Biochemist: The target is a bacterial MmcQ/YjbR family DNA-binding protein.

Target sequence: MATAAKLRELALSLEGTTETPHFDRAAFRVARNYVTLAPDGLTANFKFTPDEQELKCLTAPEAFSPVPNAWGRQGWTTAVLAELEDDELAAALETAWRHALPKQKRRKGAV

Starting minibinder sequence: MTIEELKRKYKEKFGGDKYPKEFKYMQRYEKYYRKLPPEKRERAFELAIRILKRAEEELKKRQ

In silico complex, binder last:
């Protein structure tokens, strides 16, 4: 079962991720926040696409539910960490992290 | 529907010799697909295909 400590460990292992305060939550970001950890450490909010959100909620409703507001309509999704295995947590983190990367990472050694 | 069936249908629909890395993250889909009622399985498949196609398009933009 996934824990808040495992989430922090895995998120910080993703290239470019930093942890910052976000209201009463811990937020993990690259170009933008992609996951926030609840203050009680029991849930986390992930930024998915609406399609990813629907698929996760459809296939694992015990673990995932949309945030119940305009943020949820944009893809923010609450996960109950205890309902996730560690490899499922890692997959959710990498999914959200990929979407938060800058759109273009150019290798500019010329000039 | 298995991950291998999803891969096959994806290639049939869109062609190419590569799969988006998002296939790796669809492992939960295979495990839970069999628990779904038939109409939800069709929706789950449709969503999976859209997610994978979008991931392929995003990969092209980043390269």
């Amino acid at each position: 079962m996934a824990t808040a400590a495992k989430l922090r460990e895995l998120a910080l292992s993703l290239e470019g991720t930093t942890e910052t305060p976000h209201f009463d939550r811990a937020a993990f970001r690259v170009a933008r926040n992609y996951v926030t950890l609840a203050p009680d450490g029991l849930t986390a909010n992930f930024k998915f696409t609406p399609d990813e959100q629907e698929l996760k909620c459809l296939t694992a409703p015990e673990a995932f539910s949309p945030v119940p507001n305009a943020w949820g309509r944009q893809g923010w999704t609450t996960a109950v960490l205890a309902e996730l295995e560690d490899d499922e947590l890692a997959a959710a983190l990498e999914t959200a992290w990929r979407h938060a990367l800058p759109k273009q990472k150019r290798r500019k050694g010329a000039v | 529907m298995t991950i291998e069936e999803l891969k096959r249908k994806y290639k049939e629909k869109f062609g190419g010799d590569k799969y988006p890395k998002e296939f790796k993250y669809m492992q939960r889909y295979e495990k839970y697909y069999r628990k779904l009622p038939p109409e939800k399985r069709e929706r789950a498949f449709e969503l999976a295909i859209r997610i994978l196609k979008r991931a392929e398009e995003e990969l092209k933009k980043r390269q």

Structural biologist: Every structure and binding outcome we discuss is computed, not measured.

Biochemist: What happens when the binder takes L36Y/E58H?

Structural biologist: Predicted binding is far weaker. In the starting binder, loop residue L36 grazes target L58 and T59, while E58 on helix 3 just reaches target R98 and H99. The edited binder cannot be placed reliably, and those faint contacts don't explain why. The starting design remains the parent sequence.

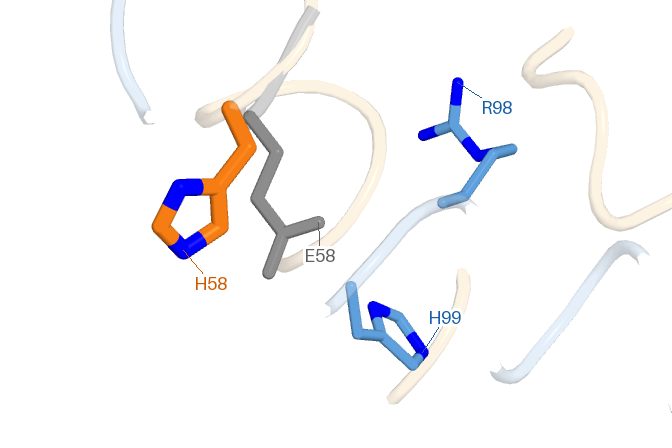
E58H near target R98 and H99, overlaid on the earlier pose, with the old side chain gray, the new one orange and target residues blue. Dashes in these pictures mark polar contacts in a single prediction; some don't hold up in repeat predictions, and the text doesn't count them.

Biochemist: What about K21P/Y25E, on helix 2?

Structural biologist: The predicted effect is positive, and this becomes the parent sequence. Binder K21 pairs with target E94 but sits against the similarly charged R98; proline makes no lasting contact. Binder Y25 lies on target A91 and E94, whereas binder E25 forms a salt bridge with target R98, despite the nearby E94. Trading repulsion for attraction around that arginine may help, though neither edit is tested alone.

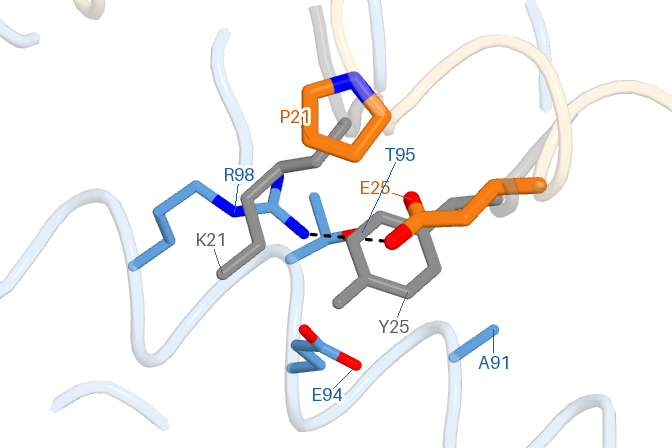
K21P/Y25E with target A91, E94, T95 and R98.

Biochemist: How does Y32W/L47F/R54L fare?

Structural biologist: The modelled interaction gets much weaker. In the parent sequence, Y32 hydrogen-bonds to target E88, L47 nestles against target D51, E54 and L55, and R54 skims target T49. Larger rings might crowd the interface, but there is no dependable pose to check that against.

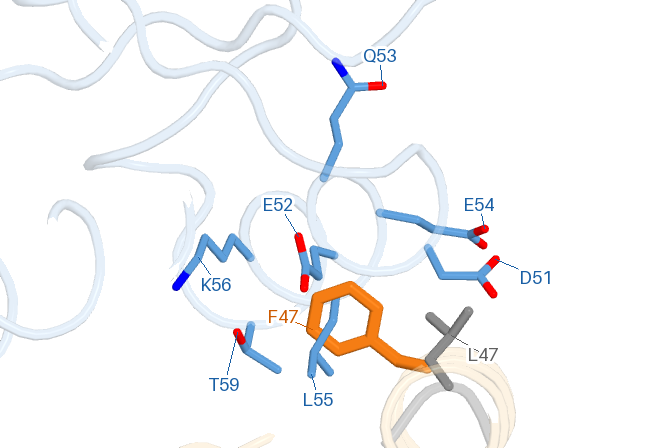
L47F overlaid on the earlier pose, beside target D51, E54 and L55.

Biochemist: And L36H/E58Q?

Structural biologist: Predicted affinity is much lower. Binder H36 loses the leucine's light touch on the target, while Q58 gains hydrogen bonds to target R98 and H99. The binder also shifts, and its Y29 and Y32 lose hydrogen bonds to target K56 and E88, so the local gain may carry a cost elsewhere.

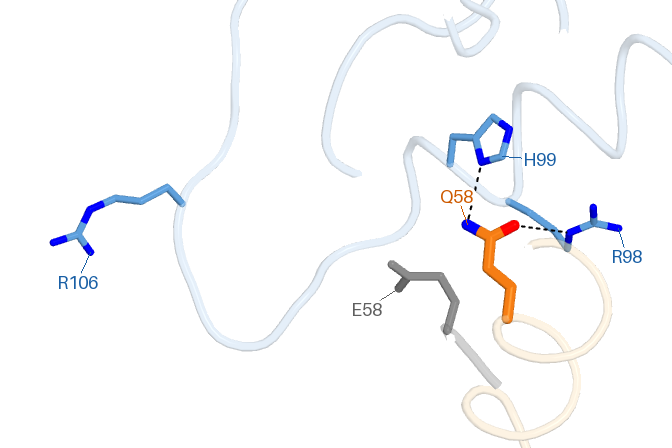
E58Q with target R98, H99 and R106.

Biochemist: What does E25D/K40Q/I51V do?

Structural biologist: Predicted binding is stronger, so all three edits carry forward. The pose shifts, and the binder's shorter D25 pairs with target K56 instead of R98, also touching L55. Binder P21 settles onto target A91 and E94. On helix 3, Q40 still meets target L58, and V51 still meets target D51, E52 and L55. The reseating of helix 2 may be the benefit, but no single edit can take the credit.

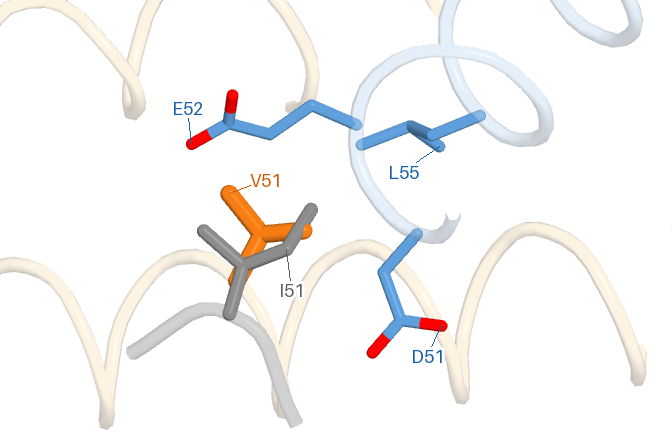
I51V against target D51, E52 and L55.

Biochemist: Where does E22S/R28M/R62A lead?

Structural biologist: It is predicted to be very damaging. Binder S22 gives up a salt bridge to target R98 and a hydrogen bond to T95. Binder M28 touches target D87 and E88 but cannot replace the arginine's salt bridges to target E62 and E88. Binder A62 no longer reaches target L101. Losing complementary charges is a plausible cause.

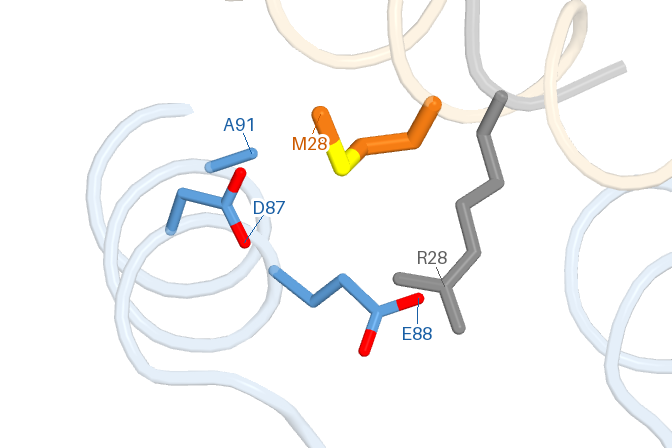
R28M near target D87, E88 and A91, with the old binder overlaid on the new pose.

Biochemist: What is the prediction for E22K/Y29R/L47V?

Structural biologist: The predicted effect is strongly negative, and the binder finds no trustworthy placement. In the parent sequence, E22 pairs with target R98, Y29 rests on target T59, and L47 covers target D51, E54 and L55. Reversing a charge, replacing a ring with a cation or shortening a hydrophobic side chain could each hurt.

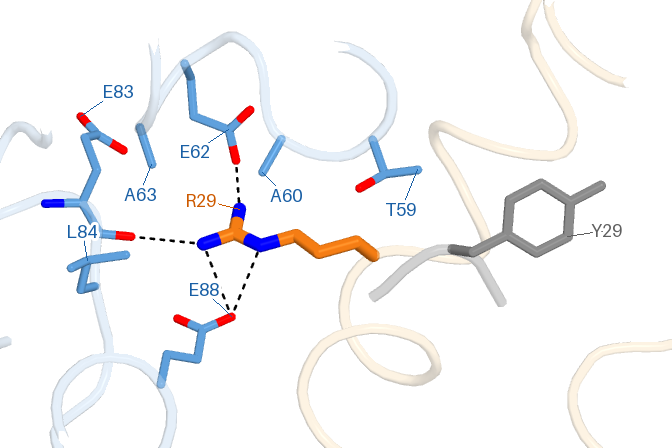
Y29R with target residues including T59, A60, E62 and E88.

Biochemist: How about D25E/M26L, neighbours on helix 2?

Structural biologist: Predicted affinity is lower. Binder E25 keeps the salt bridge to target K56 but loses the aspartate's close fit against L55 and K56. Binder L26 gains contact with target L55, while binder K24 loses its salt bridge to target D87. The longer acid may seat the helix less well.

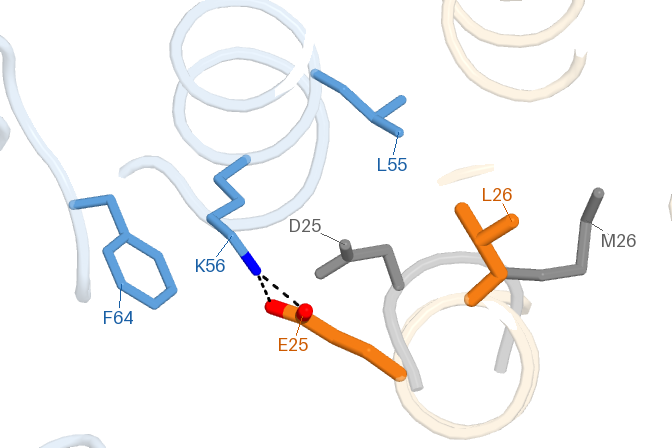
D25E/M26L with target L55, K56 and F64.

Biochemist: What comes of P21M/A48L/R62Y?

Structural biologist: The modelled interaction gets weaker. Binder M21 meets target A91 and E94, and binder L48 meets target L55, just as their predecessors do. Binder Y62 only brushes target L101, where the arginine rests firmly. The added bulk finds no new partners, and the looser end of helix 3 may contribute.

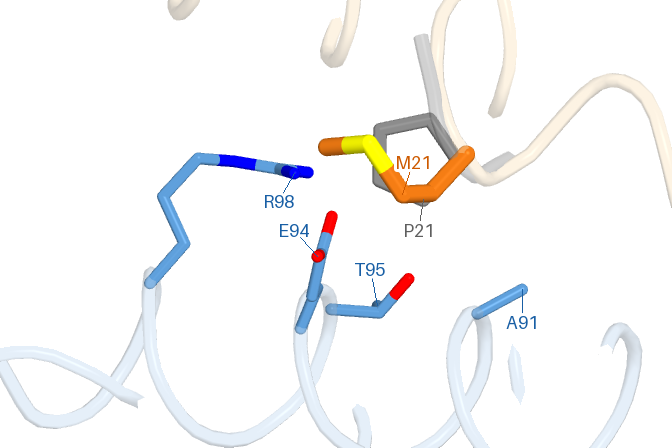
P21M with target A91, E94, T95 and R98.

Biochemist: And the design with Y19F/R62A?

Structural biologist: Its predicted effect is negative. Binder position 19, in a loop, has no stable target contact with either ring, while A62 loses the arginine's hold on target L101. An arginine's long hydrocarbon stem can lie against a leucine, so that loss is the likelier cause, though Y19F could affect the binder's fold.

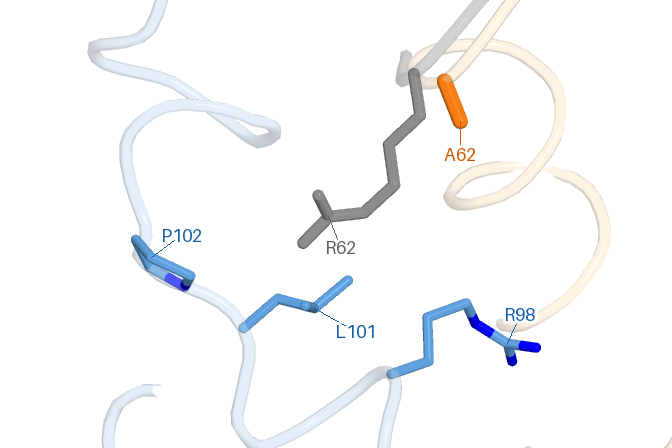
R62A with target R98, L101 and P102.

Biochemist: What happens with Y32K/K35A/V51I?

Structural biologist: This design is predicted to be advantageous and becomes the parent sequence. Binder K32 lies against target T59, which the tyrosine only grazes, and position 35 stays clear of the target. Binder I51 returns, meeting target D51, E52 and L55 with one more carbon than valine. Binder R28 gains a salt bridge to target D87 as binder K24 loses its own. Closer packing may explain the combined gain.

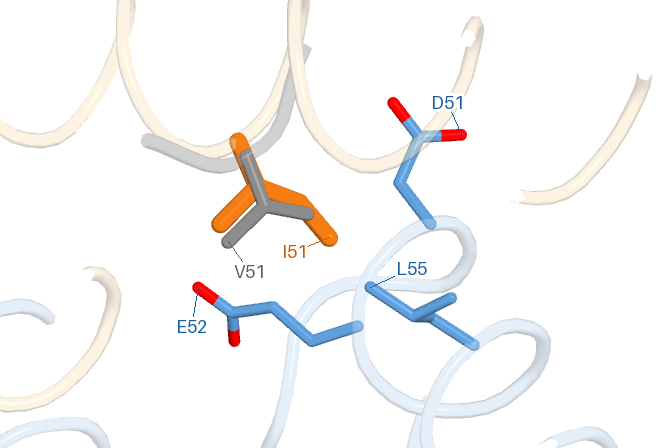
V51I against target D51, E52 and L55.

Biochemist: How does I3M/D25E compare?

Structural biologist: Predicted binding is weaker. Binder position 3, on helix 1, has no stable target contact either way, and E25 retains the bridge to target K56. Yet binder P21, R28 and Y29 lose packing against target T95, D87 and E88, respectively. The extra methylene may nudge helix 2 out of place.

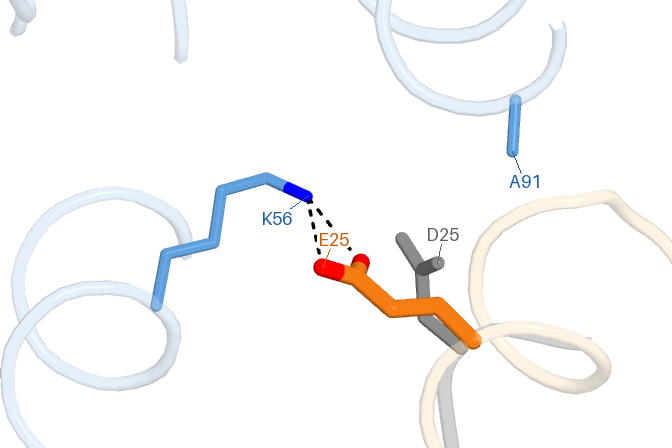
D25E with target K56 and A91.

Biochemist: What follows from Y29F/L59V?

Structural biologist: The modelled interaction gets far weaker. Binder Y29 lies across target T59, A60 and E88, and hydrogen-bonds to that glutamate. Phenylalanine, lacking the hydroxyl, leaves those partners for target L55, and binder R28 loses its packing against target D87. Binder V59 gives up only a glancing contact with target R98. The missing hydroxyl is therefore the likelier cause, although valine is also a poorer helix former than leucine.

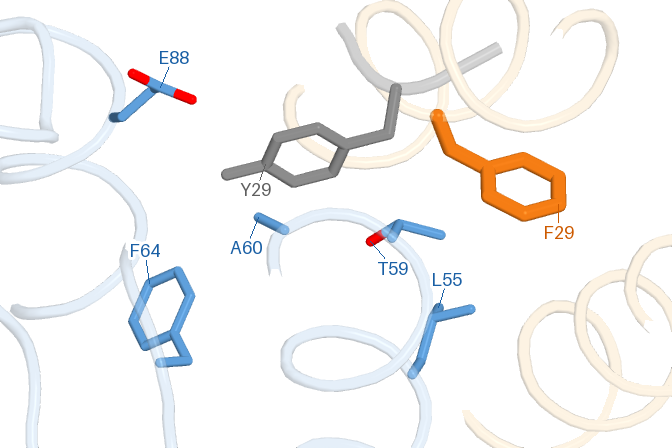
Y29F with target L55, T59, A60, F64 and E88.

Biochemist: What if the edits are D25E/L59M?

Structural biologist: Predicted affinity is lower. Binder E25 keeps the bridge to target K56 and adds a contact with A91, while binder M59, like the leucine, hardly reaches target R98. These contacts don't account for the decline, although the recurrence of D25E suggests that aspartate suits this pose better.

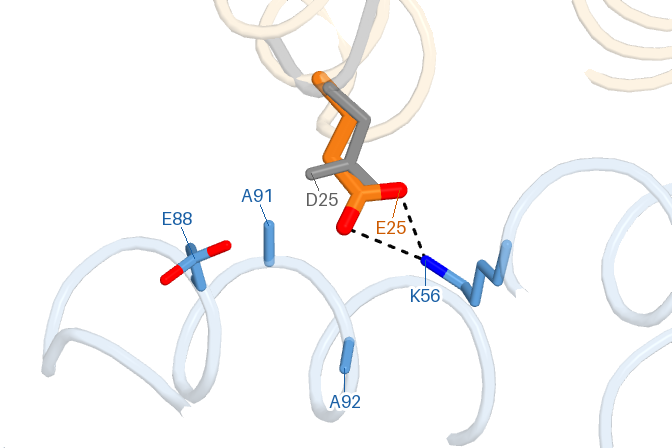
D25E with target K56, E88, A91 and A92.

Biochemist: How does the binder respond to R28M/K32Y?

Structural biologist: The pair is predicted to be highly damaging. Binder M28 still lies against target D87 and E88, but a neutral side chain cannot keep the arginine's salt bridge to D87. Binder Y32 meets target T59 as the lysine does, while binder P21 and Y29 slip off target A91 and T59. Removing two positive charges near an acidic patch probably matters, though the share of each edit is unclear.

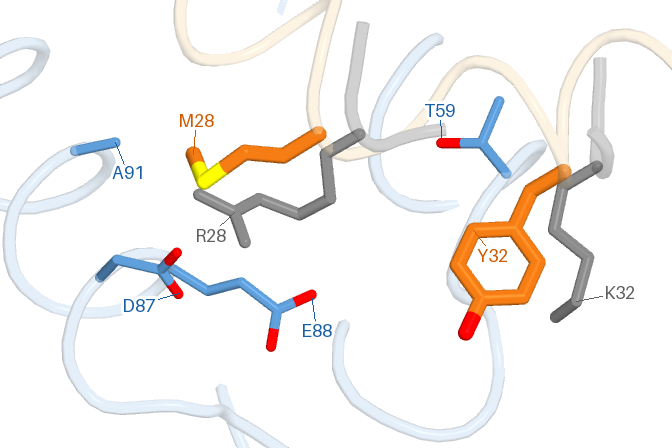
R28M/K32Y with target T59, D87, E88 and A91.

Biochemist: And D25E/R28M/K32Y together?

Structural biologist: Predicted binding is much weaker than for the parent sequence. Binder E25 keeps its bridge to target K56, reaches A91 and hydrogen-bonds to T95. Binder M28 again lacks the bridge to target D87, binder Y32 stays on target T59, and binder P21 moves from target A91 and T95 to R98. The glutamate's extra contacts do not appear to make up for the lost positive charges.

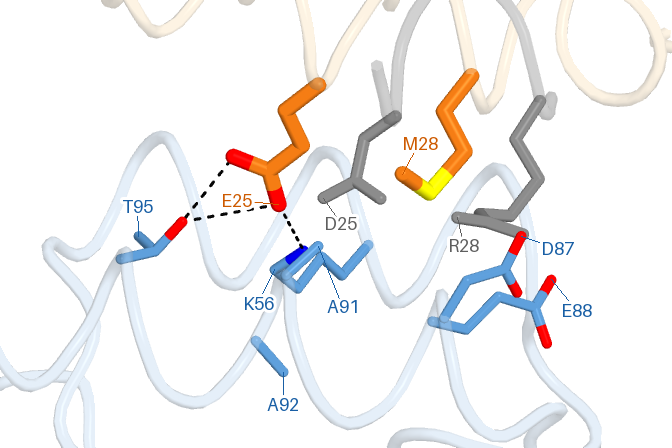
R28M and D25E with target K56, D87, E88, A91, A92 and T95.

Biochemist: What does K32Y/R62A give?

Structural biologist: The predicted effect is strongly negative. Binder Y32 trades the lysine's contact with target T59 for a hydrogen bond to target E62. Binder A62 loses both the packing against target L101 and a hydrogen bond to the backbone of P102. The pose shifts, with binder R28 switching its salt bridge from target D87 to E62, and binder Y29 losing its hydrogen bond to target E88. Releasing the end of helix 3 while displacing helix 2 may explain the size of the loss.

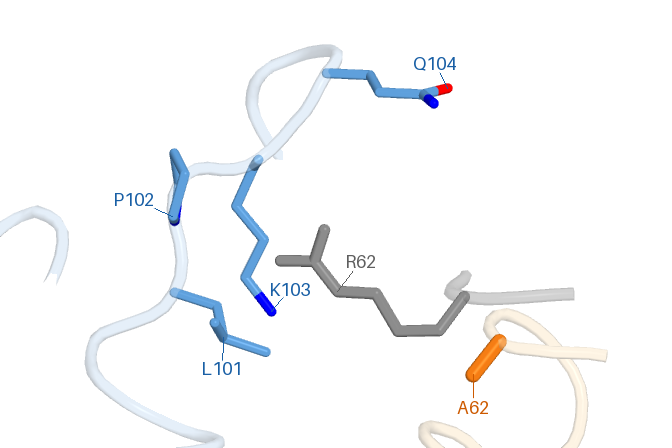
R62A with target L101, P102, K103 and Q104.

Biochemist: Which design comes out best overall?

Structural biologist: The parent sequence produced by Y32K/K35A/V51I. Relative to the start it carries K21P/Y25D/Y32K/K35A/K40Q, with isoleucine restored at position 51. Its predicted binding is far stronger than that of the starting design, and its interface is modelled with confidence.

Final sequence: MTIEELKRKYKEKFGGDKYPPEFKDMQRYEKKYRALPPEQRERAFELAIRILKRAEEELKKRQ

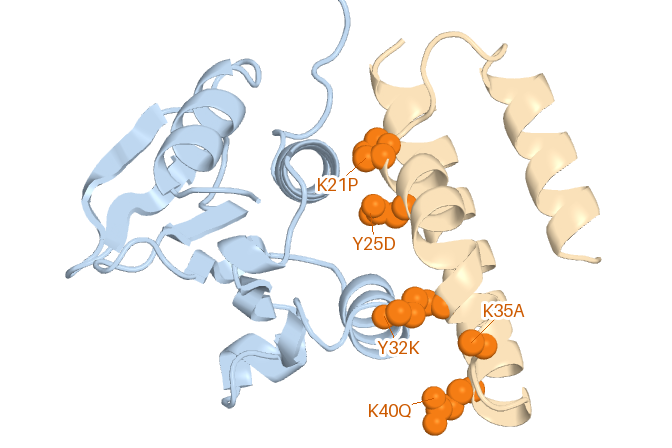
The whole final complex, with the target pale blue, the binder pale orange and the side chains that differ from the start as orange spheres.

Biochemist: So what does this target want from a binder?

Structural biologist: The predictions favor two helices whose charges match the target's, though individual preferences are inferences because the edits come in groups. On binder helix 2, they favor an acid at 22 for target R98, a short aspartate at 25 for target K56, arginine at 28 for target D87, and tyrosine at 29 to hydrogen-bond with target E88. A compact proline at 21 fits against target A91, E94 and T95, and lysine at 32 lies along target T59.

On binder helix 3, the favored designs cover target L55 and its neighbours with aliphatic side chains, leucine at 47 and isoleucine or valine at 51. Binder R43 and R50, which are never varied, pair with target E54 and D51. Further along, binder E58 engages target R98 and H99, and the long arginine at 62 reaches target L101 and the backbone of P102.

The predictions argue against removing the binder's charges at 22 and 28, lengthening D25 to glutamate, dropping the hydroxyl of Y29, putting an aromatic ring back at 32 or replacing R62. Designs that resize L47, or change L36 and E58 together, also fare poorly. An added contact is not enough to raise predicted affinity, particularly when existing salt bridges and hydrogen bonds are lost along the way.